The starting design is a 91-residue minibinder that lays two helices across a largely helical face of its target, a DUF3293 domain-containing protein from Solimonas. Every structure and binding effect described here is inferred by computation, and none has been observed.

Target: MTNGDTLETAYRLARYRIELPSGAFERRIGAVDPAHDDALRAAGCRRHWTLISACNPGSVALPAADNDARHAALQRELDARAWAYADSLADADDGSWPERGYCVFDADLHDIAALAQAFGQSALVHGQLGDAPQLIWTPGPKTDR

Starting design: SDEEKLAIVRAMLDVVNEQLSAILREKVALYERLHEVEQGKGSGLSEEERERIIEEIEEEIEEYSEQAAPLYEIKRFLLAIERELEERIAQ

Modelled complex:
Amino acid sequence: MTNGDTLETAYRLARYRIELPSGAFERRIGAVDPAHDDALRAAGCRRHWTLISACNPGSVALPAADNDARHAALQRELDARAWAYADSLADADDGSWPERGYCVFDADLHDIAALAQAFGQSALVHGQLGDAPQLIWTPGPKTDR
Amino acid sequence: SDEEKLAIVRAMLDVVNEQLSAILREKVALYERLHEVEQGKGSGLSEEERERIIEEIEEEIEEYSEQAAPLYEIKRFLLAIERELEERIAQ
């Protein structure tokens, strides 16, 4: 069993909680949710949304203070791009392995993938309004010379 | 032609994206340095000295943000042109 297969399984089975003004929603990879789509539209999302986290780069657990600092740094970069976003949380069904993040509205996928790569993240969750969200892999940054 | 114009716009976007990527890399390194100083790494620093170093790092981050701002404006403009050209070609 490869480390990559275990990581993919964990991402696909994770709970993705998103905090919107109208309430909190739980999303799952591959599942449509018209109520959540309506809430996203009401919050200002027009076409698609992306879940991004800075926590636990390379899927290696860090202390809470380290992840808090990374979460704040990611927020600063979202603000710099003038993207709208809501708070998010990913965890396992039993609540283990929580990772804070953001649900970012209408961000260009190339741009948010580059941002995820810079923070050492392997994957994003991406959903078109009306569709089931999917896992998008973001390979590590290329080696610069 | 619209196809030739699109190729030029995409080449310009590539250059802007490379510049933004370089800036982002520098900012991430500064965020990591900031956190290390905030944690007290470099023990022996007074509270005043730590605060001064934090302020210097924050100023450096802001300088990079100021460099990036016009590039995001240029990128937004180029993306709008790219979209218009793609629509005309696809018509």
């Amino acid at each position: 069993m490869t480390n990559g297969d275990t990581l993919e399984t964990a991402y696909r089975l994770a709970r993705y909680r998103i905090e919107l003004p109208s309430g909190a929603f739980e999303r799952r990879i591959g599942a449509v949710d018209p109520a959540h789509d309506d809430a996203l539209r009401a919050a200002g999302c027009r076409r698609h949304w992306t879940l991004i986290s800075a926590c636990n780069p390379g899927s290696v657990a860090l202390p809470a203070a380290d992840n808090d600092a990374r979460h704040a740094a990611l927020q600063r970069e979202l603000d710099a791009r003038a993207w709208a976003y809501a708070d998010s949380l990913a965890d396992a069904d039993d609540g283990s392995w929580p990772e804070r993040g953001y649900c970012v509205f209408d961000a260009d996928l190339h741009d948010i993938a580059a941002l995820a790569q810079a923070f050492g993240q392997s994957a994003l969750v991406h959903g078109q309004l009306g569709d089931a969200p999917q896992l998008i892999w973001t390979p590590g940054p290329k080696t610069d010379r | 032609s619209d196809e030739e114009k699109l190729a030029i716009v995409r080449a310009m976007l590539d250059v802007v994206n490379e510049q933004l990527s370089a800036i982002l890399r520098e900012k991430v390194a500064l965020y990591e340095r900031l956190h290390e100083v905030e944690q007290g790494k470099g023990s022996g620093l007074s509270e005043e000295e730590r605060e001064r170093i934090i302020e210097e790092i924050e100023e450096e981050i802001e300088e990079y943000s100021e460099q990036a701002a016009p590039l995001y404006e240029i990128k937004r403009f180029l993306l709008a042109i790219e979209r218009e050209l793609e629509e005309r070609i696809a018509q």

On the binder's first helix, L24 and V28 cover the target's hydrophobic L115, A118 and F119. Binder K27 and Y31 converge on target E77, and binder H35 hydrogen-bonds to target D66. From the second helix, E58 and K75 form salt bridges with the target's R76 and D111, while Y72 lies against its R81.

The first variant combines L24->H, at the leucine touching target E77, L115 and A118, with E58->D, at the partner of target R76. Predicted affinity decreases sharply, and the binder cannot be placed reliably. Histidine probably suits the greasy patch poorly, and aspartate may be too short to reach the arginine.

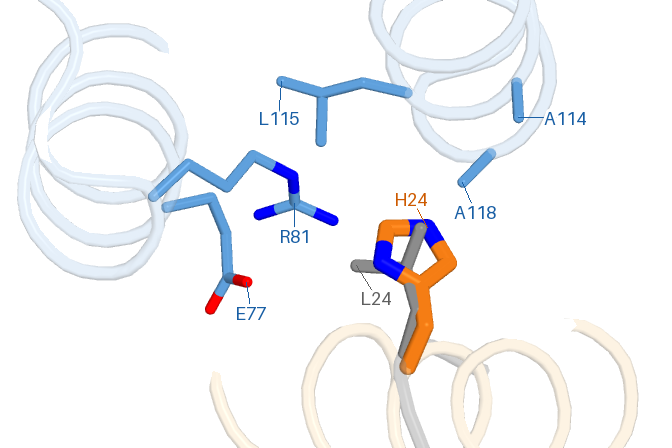
L24->H overlaid on the earlier pose, with the old side chain gray, the new one orange, and target residues including E77, L115 and A118 blue. These views use one predicted model apiece and draw its polar contacts as dashes; the text goes by what most predictions agree on, which may be fewer bonds.

Next, R25->N changes a residue with no lasting target contact, and Y72->H replaces the tyrosine hydrogen-bonded to target R81. The variant ranks higher and becomes the working design. H72 still leans on R81, without the hydrogen bond, and binder L79 now meets target D108, although binder R83 sits near the like-charged target R47. The smaller ring may let the helix settle closer, but N25 could contribute indirectly.

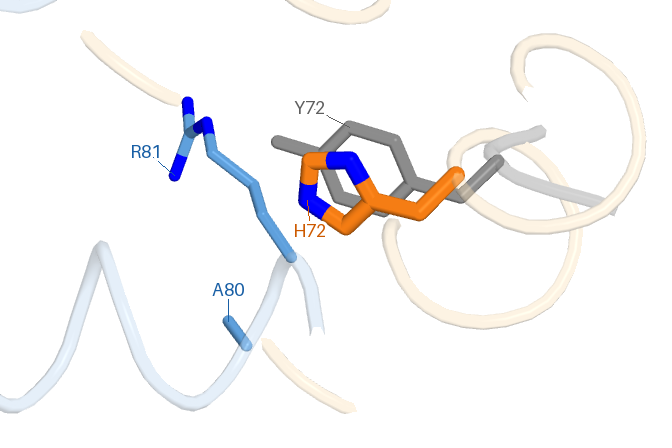
Y72->H beside target A80 and R81.

L24->N alters the leucine on the hydrophobic patch, while H72->Q removes the ring against target R81. The predicted loss is large. The binder adopts a different pose, with N24 near target H48, L109 and H126 and Q72 grazing D108 and D111. Small polar side chains apparently cannot hold the original arrangement.

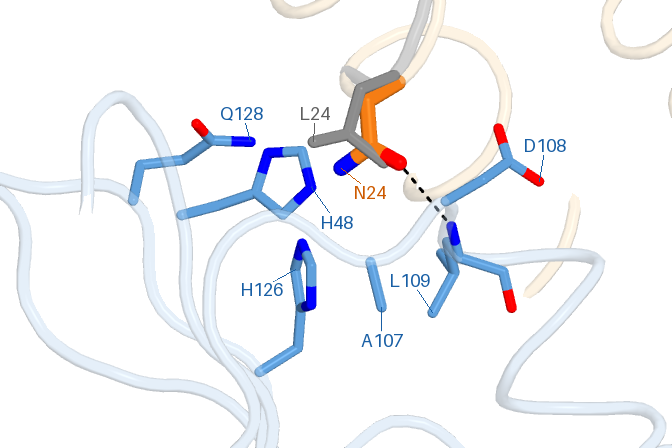
L24->N near target H48, L109 and H126, with the old binder overlaid on the new pose.

E58->K reverses the charge facing target R76, and K75->R swaps the partner of target D111. This pair ranks far lower. R75 bridges to both D108 and D111, but K58 makes no stable contact, so the lost pairing with target R76 is the likelier cause.

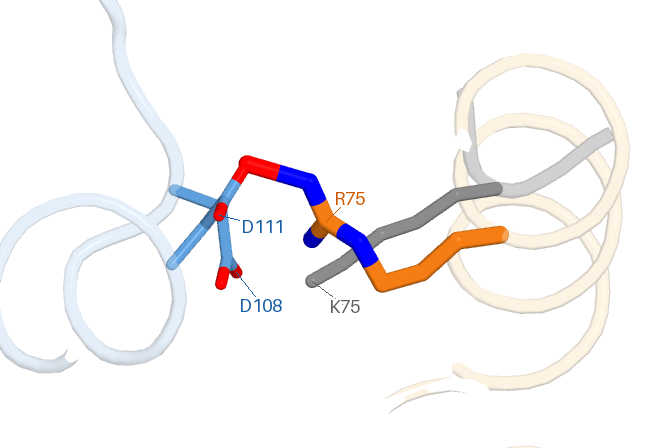
K75->R with target D108 and D111.

K27->P and E58->Q replace the residues salt-bridged to target E77 and R76, respectively. Together they are predicted to be very harmful, leaving no dependable binding mode. Both charges are gone, and proline probably disrupts the first helix too.

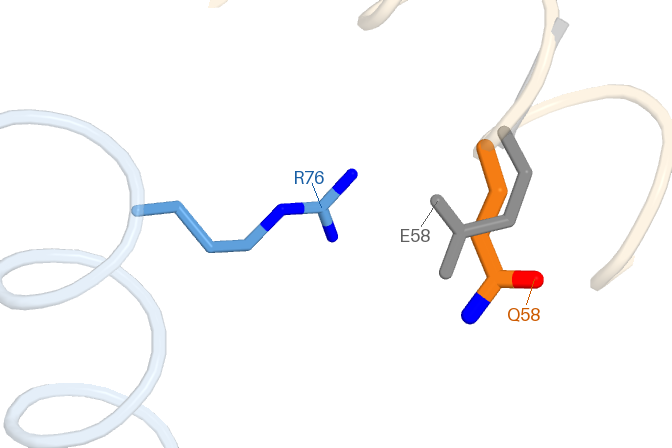
E58->Q and target R76, overlaid on the earlier pose.

I61->P changes a residue that only brushes target R76, and R83->V removes the arginine beside target R47. Predicted affinity falls steeply, and the pose becomes uncertain. Any relief of repulsion is presumably outweighed by a proline in the middle of the second helix.

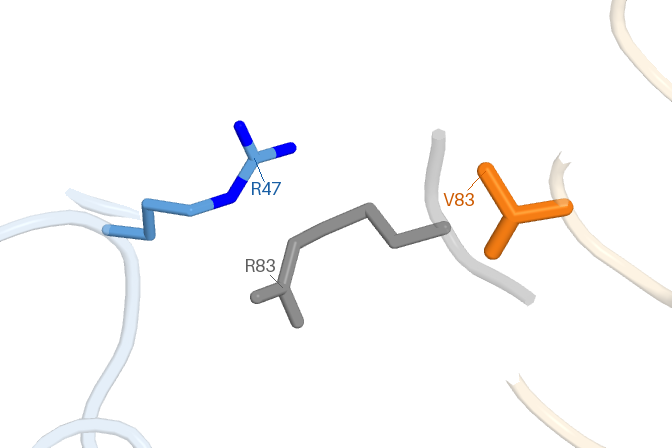
R83->V near target R47.

L34->F and I61->M alter two residues in glancing contact with target R76. The variant ranks lower. Neither new side chain holds on to the target, and binder E58 loses its salt bridge, suggesting that the original pair helps shape the space around that arginine.

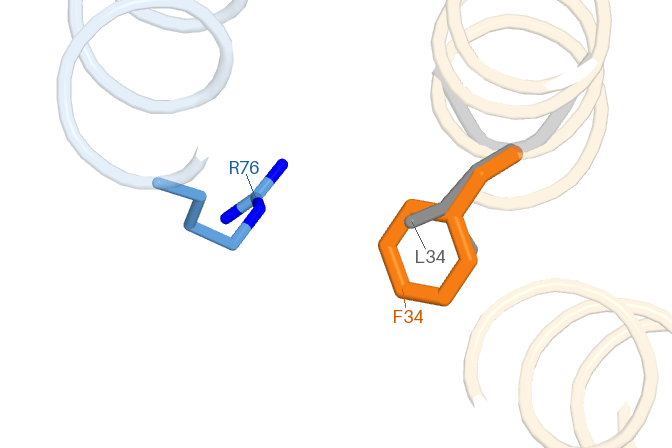
L34->F near target R76.

E18->D, away from the target, accompanies Y31->N, at the ring that spans target A73, R76 and E77 and hydrogen-bonds to E77. A large predicted loss follows. N31 touches A73 and hydrogen-bonds to R76, and binder K41 finds target D66, but the E58 bridge disappears and binder K27 and K75 fit less snugly. Asparagine seems too small to support the surrounding contacts.

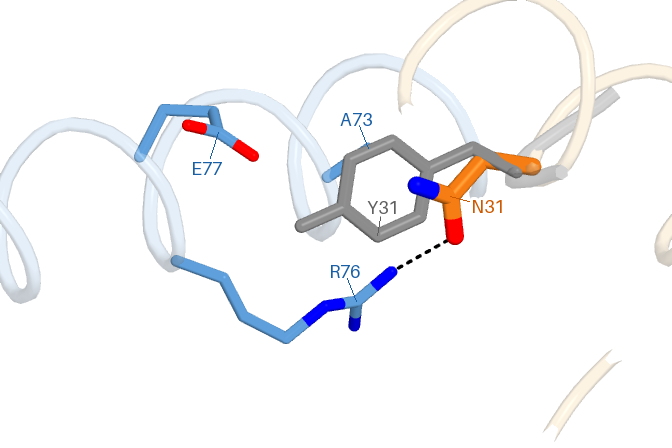
Y31->N with target A73, R76 and E77.

Y31->F removes the hydroxyl bonded to target E77, and L34->V shortens a residue that skims target R76. The result is far inferior by the score, with no trustworthy placement. The hydroxyl may matter as well as the ring, though valine, a poor helix former, could share the blame.

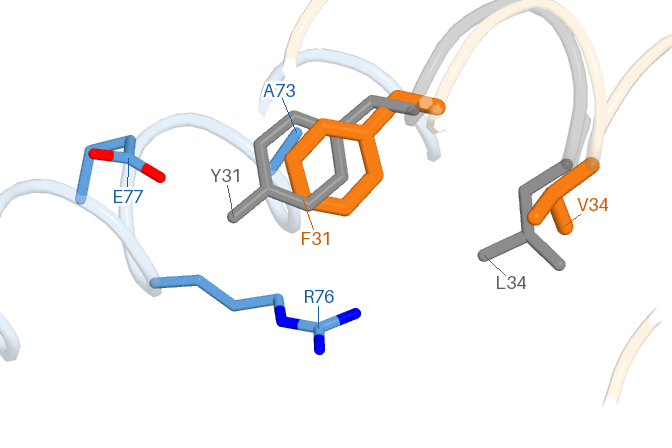
Y31->F and L34->V near target A73, R76 and E77, overlaid on the earlier pose.

V28->Y enlarges the residue on target A118 and F119, while binder R76->Y replaces an arginine that hydrogen-bonds to the backbone of target R81. Predicted affinity drops greatly, and no clear pose emerges. Tyrosine at 76 may be unable to reach that backbone, but this variant cannot separate the two substitutions.

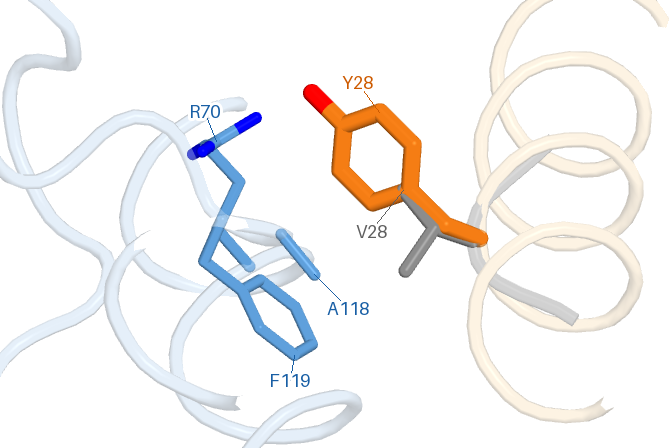
V28->Y near target R70, A118 and F119, overlaid on the earlier pose.

K41->R changes a loop residue with no regular target contact, and R83->E reverses the charge beside target R47. There is a predicted gain, and both substitutions enter the working design. E83 forms a salt bridge with R47, while R41 just grazes target D66. Turning repulsion into attraction is the most plausible explanation.

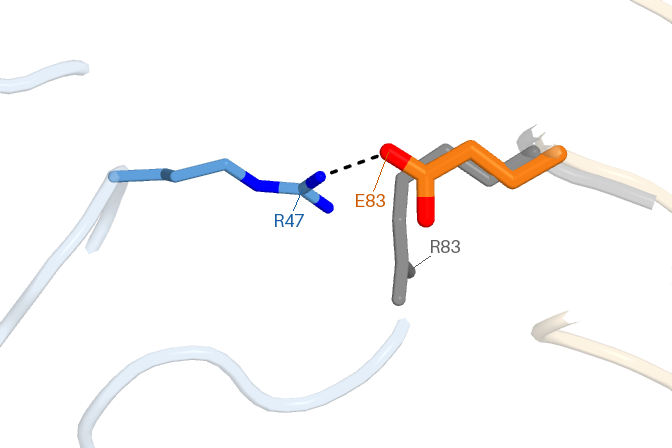
R83->E with target R47.

L24->D puts an acid in place of the leucine on target E77, L115 and A118, and K75->R again changes the partner of target D111. The variant ranks much lower. R75 keeps its bridge. D24 pairs with target R81, but it gives up the hydrophobic contacts and crowds the negative E77, which probably accounts for the loss.

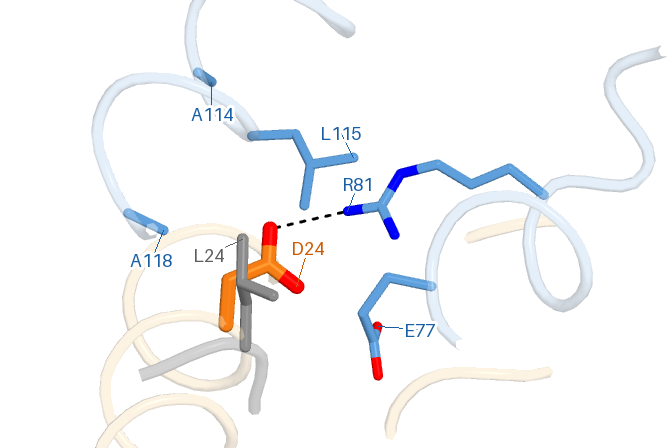
L24->D among target E77, R81, L115 and A118.

H72->Y restores tyrosine against target A80 and R81, and E83->D shortens the partner of target R47. Predicted affinity decreases. Y72 regains its hydrogen bond to R81, but D83 falls short of R47 and binder L79 leaves target D108. That L79 contact first appeared with H72, hinting that the smaller ring favors it.

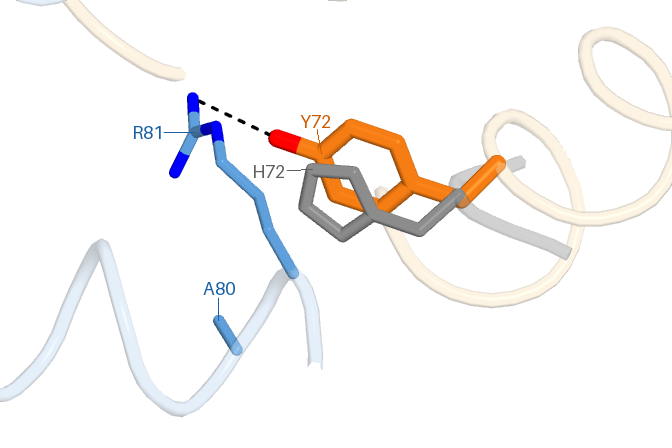
H72->Y beside target A80 and R81.

M12->E and N17->R change two first-helix residues, neither in consistent contact with the target. The pair is predicted to be helpful and joins the working design. E12 stays out of the interface, whereas R17 bridges to target D108 and D111 and both rests against and hydrogen-bonds to H110. Reaching this acidic patch likely supplies the gain, even though binder K75 now lies near the positive target R81.

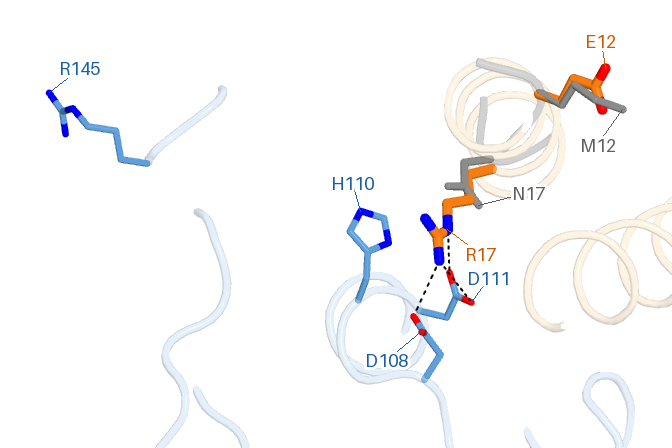
N17->R and M12->E, shown with target D108, H110, D111 and R145.

V28->Y returns at the valine on target F119, now with E83->W at the partner of target R47. Predicted affinity is essentially unchanged, so the working design stands. Y28 covers target A118 and F119 and hydrogen-bonds to R70, while W83 lies against R47 without a salt bridge. Gains and losses may cancel. Since tyrosine can fit at 28, binder R76->Y looks the likelier cause of the earlier loss.

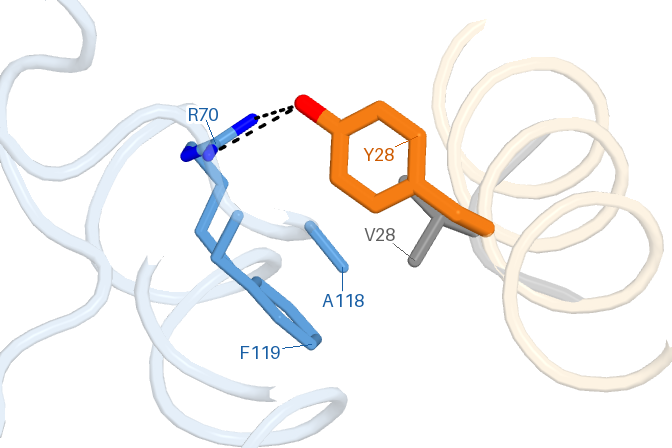
V28->Y with target R70, A118 and F119.

V28->K brings a charge to the position on target F119, and binder R76->F removes the hydrogen bond to the target's R81 backbone. This variant is far inferior by the score and has no credible pose. Lysine is probably a poor match for the hydrophobic patch, and phenylalanine cannot donate the lost bond.

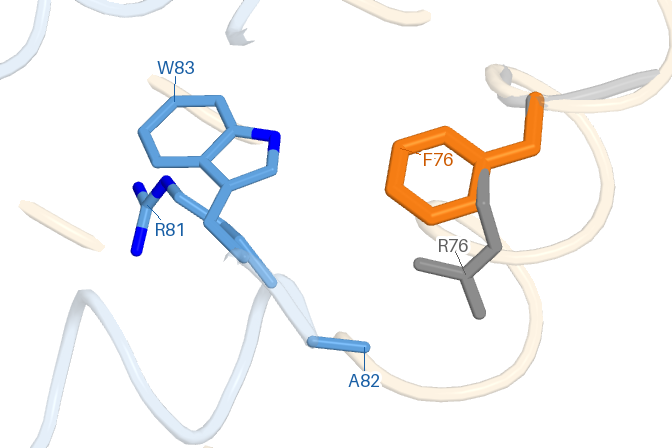
Binder R76->F near target R81, A82 and W83, overlaid on the earlier pose.

L24->F enlarges the leucine on target E77, L115 and A118, and L79->M replaces the one against target D108. The predicted loss is severe, with the binder's position left unresolved. Both remain hydrophobic, so shape is the probable problem, perhaps a ring too bulky for position 24.

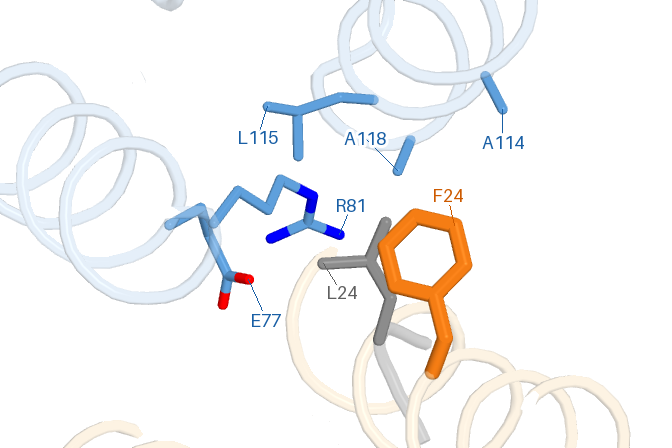
L24->F among target E77, L115 and A118, overlaid on the earlier pose.

H35->S shrinks the residue touching target D66 and A69, and binder R76->K changes the donor to the target's R81 backbone. The pair is predicted to be harmless but no better, and is not kept. S35 and K76 make only faint contacts, while binder Q39 takes over hydrogen bonding to D66. Neither original bond appears essential, so the losses with aromatics at 76 may reflect bulk or missing charge.

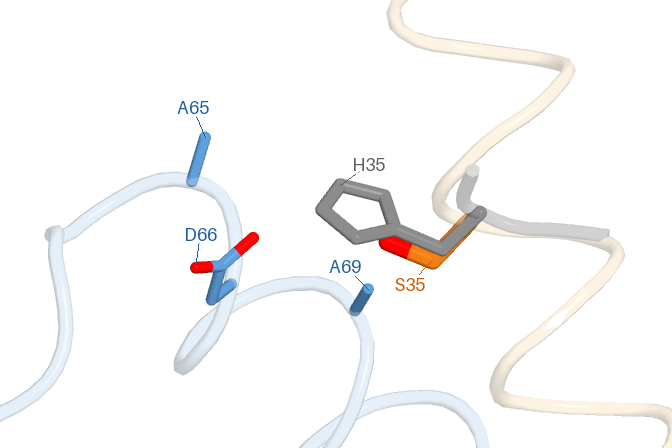
H35->S near target A65, D66 and A69.

The best design overall carries M12->E, N17->R, R25->N, K41->R, Y72->H and R83->E. It ranks far higher than the start, and its interface is predicted with confidence.

Final design: SDEEKLAIVRAELDVVREQLSAILNEKVALYERLHEVEQGRGSGLSEEERERIIEEIEEEIEEYSEQAAPLHEIKRFLLAIEEELEERIAQ

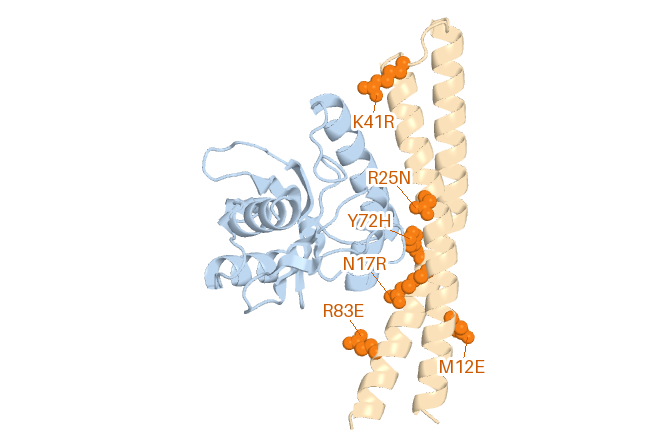
The final complex, with the target pale blue, the binder pale orange, and side chains that differ from the start as orange spheres.

Because substitutions came in pairs, preferences at single positions remain inferences. The predictions favor a hydrophobic center with leucine at binder position 24 on target L115 and A118, and valine or tyrosine at 28 on F119. Beside it, they favor binder Y31 and K27 holding target E77, and E58 pairing with target R76.

Around that center, they favor complementary charges: R17 and K75 toward the target's acidic D108 and D111, and E83 toward its R47, although tryptophan appears tolerable there. Histidine is preferred at binder position 72 and a flexible basic residue at 76, while 35 seems forgiving. The modelled results argue against polar or bulky replacements for L24, changes to Y31 or E58, aromatics at binder position 76, and proline within either helix.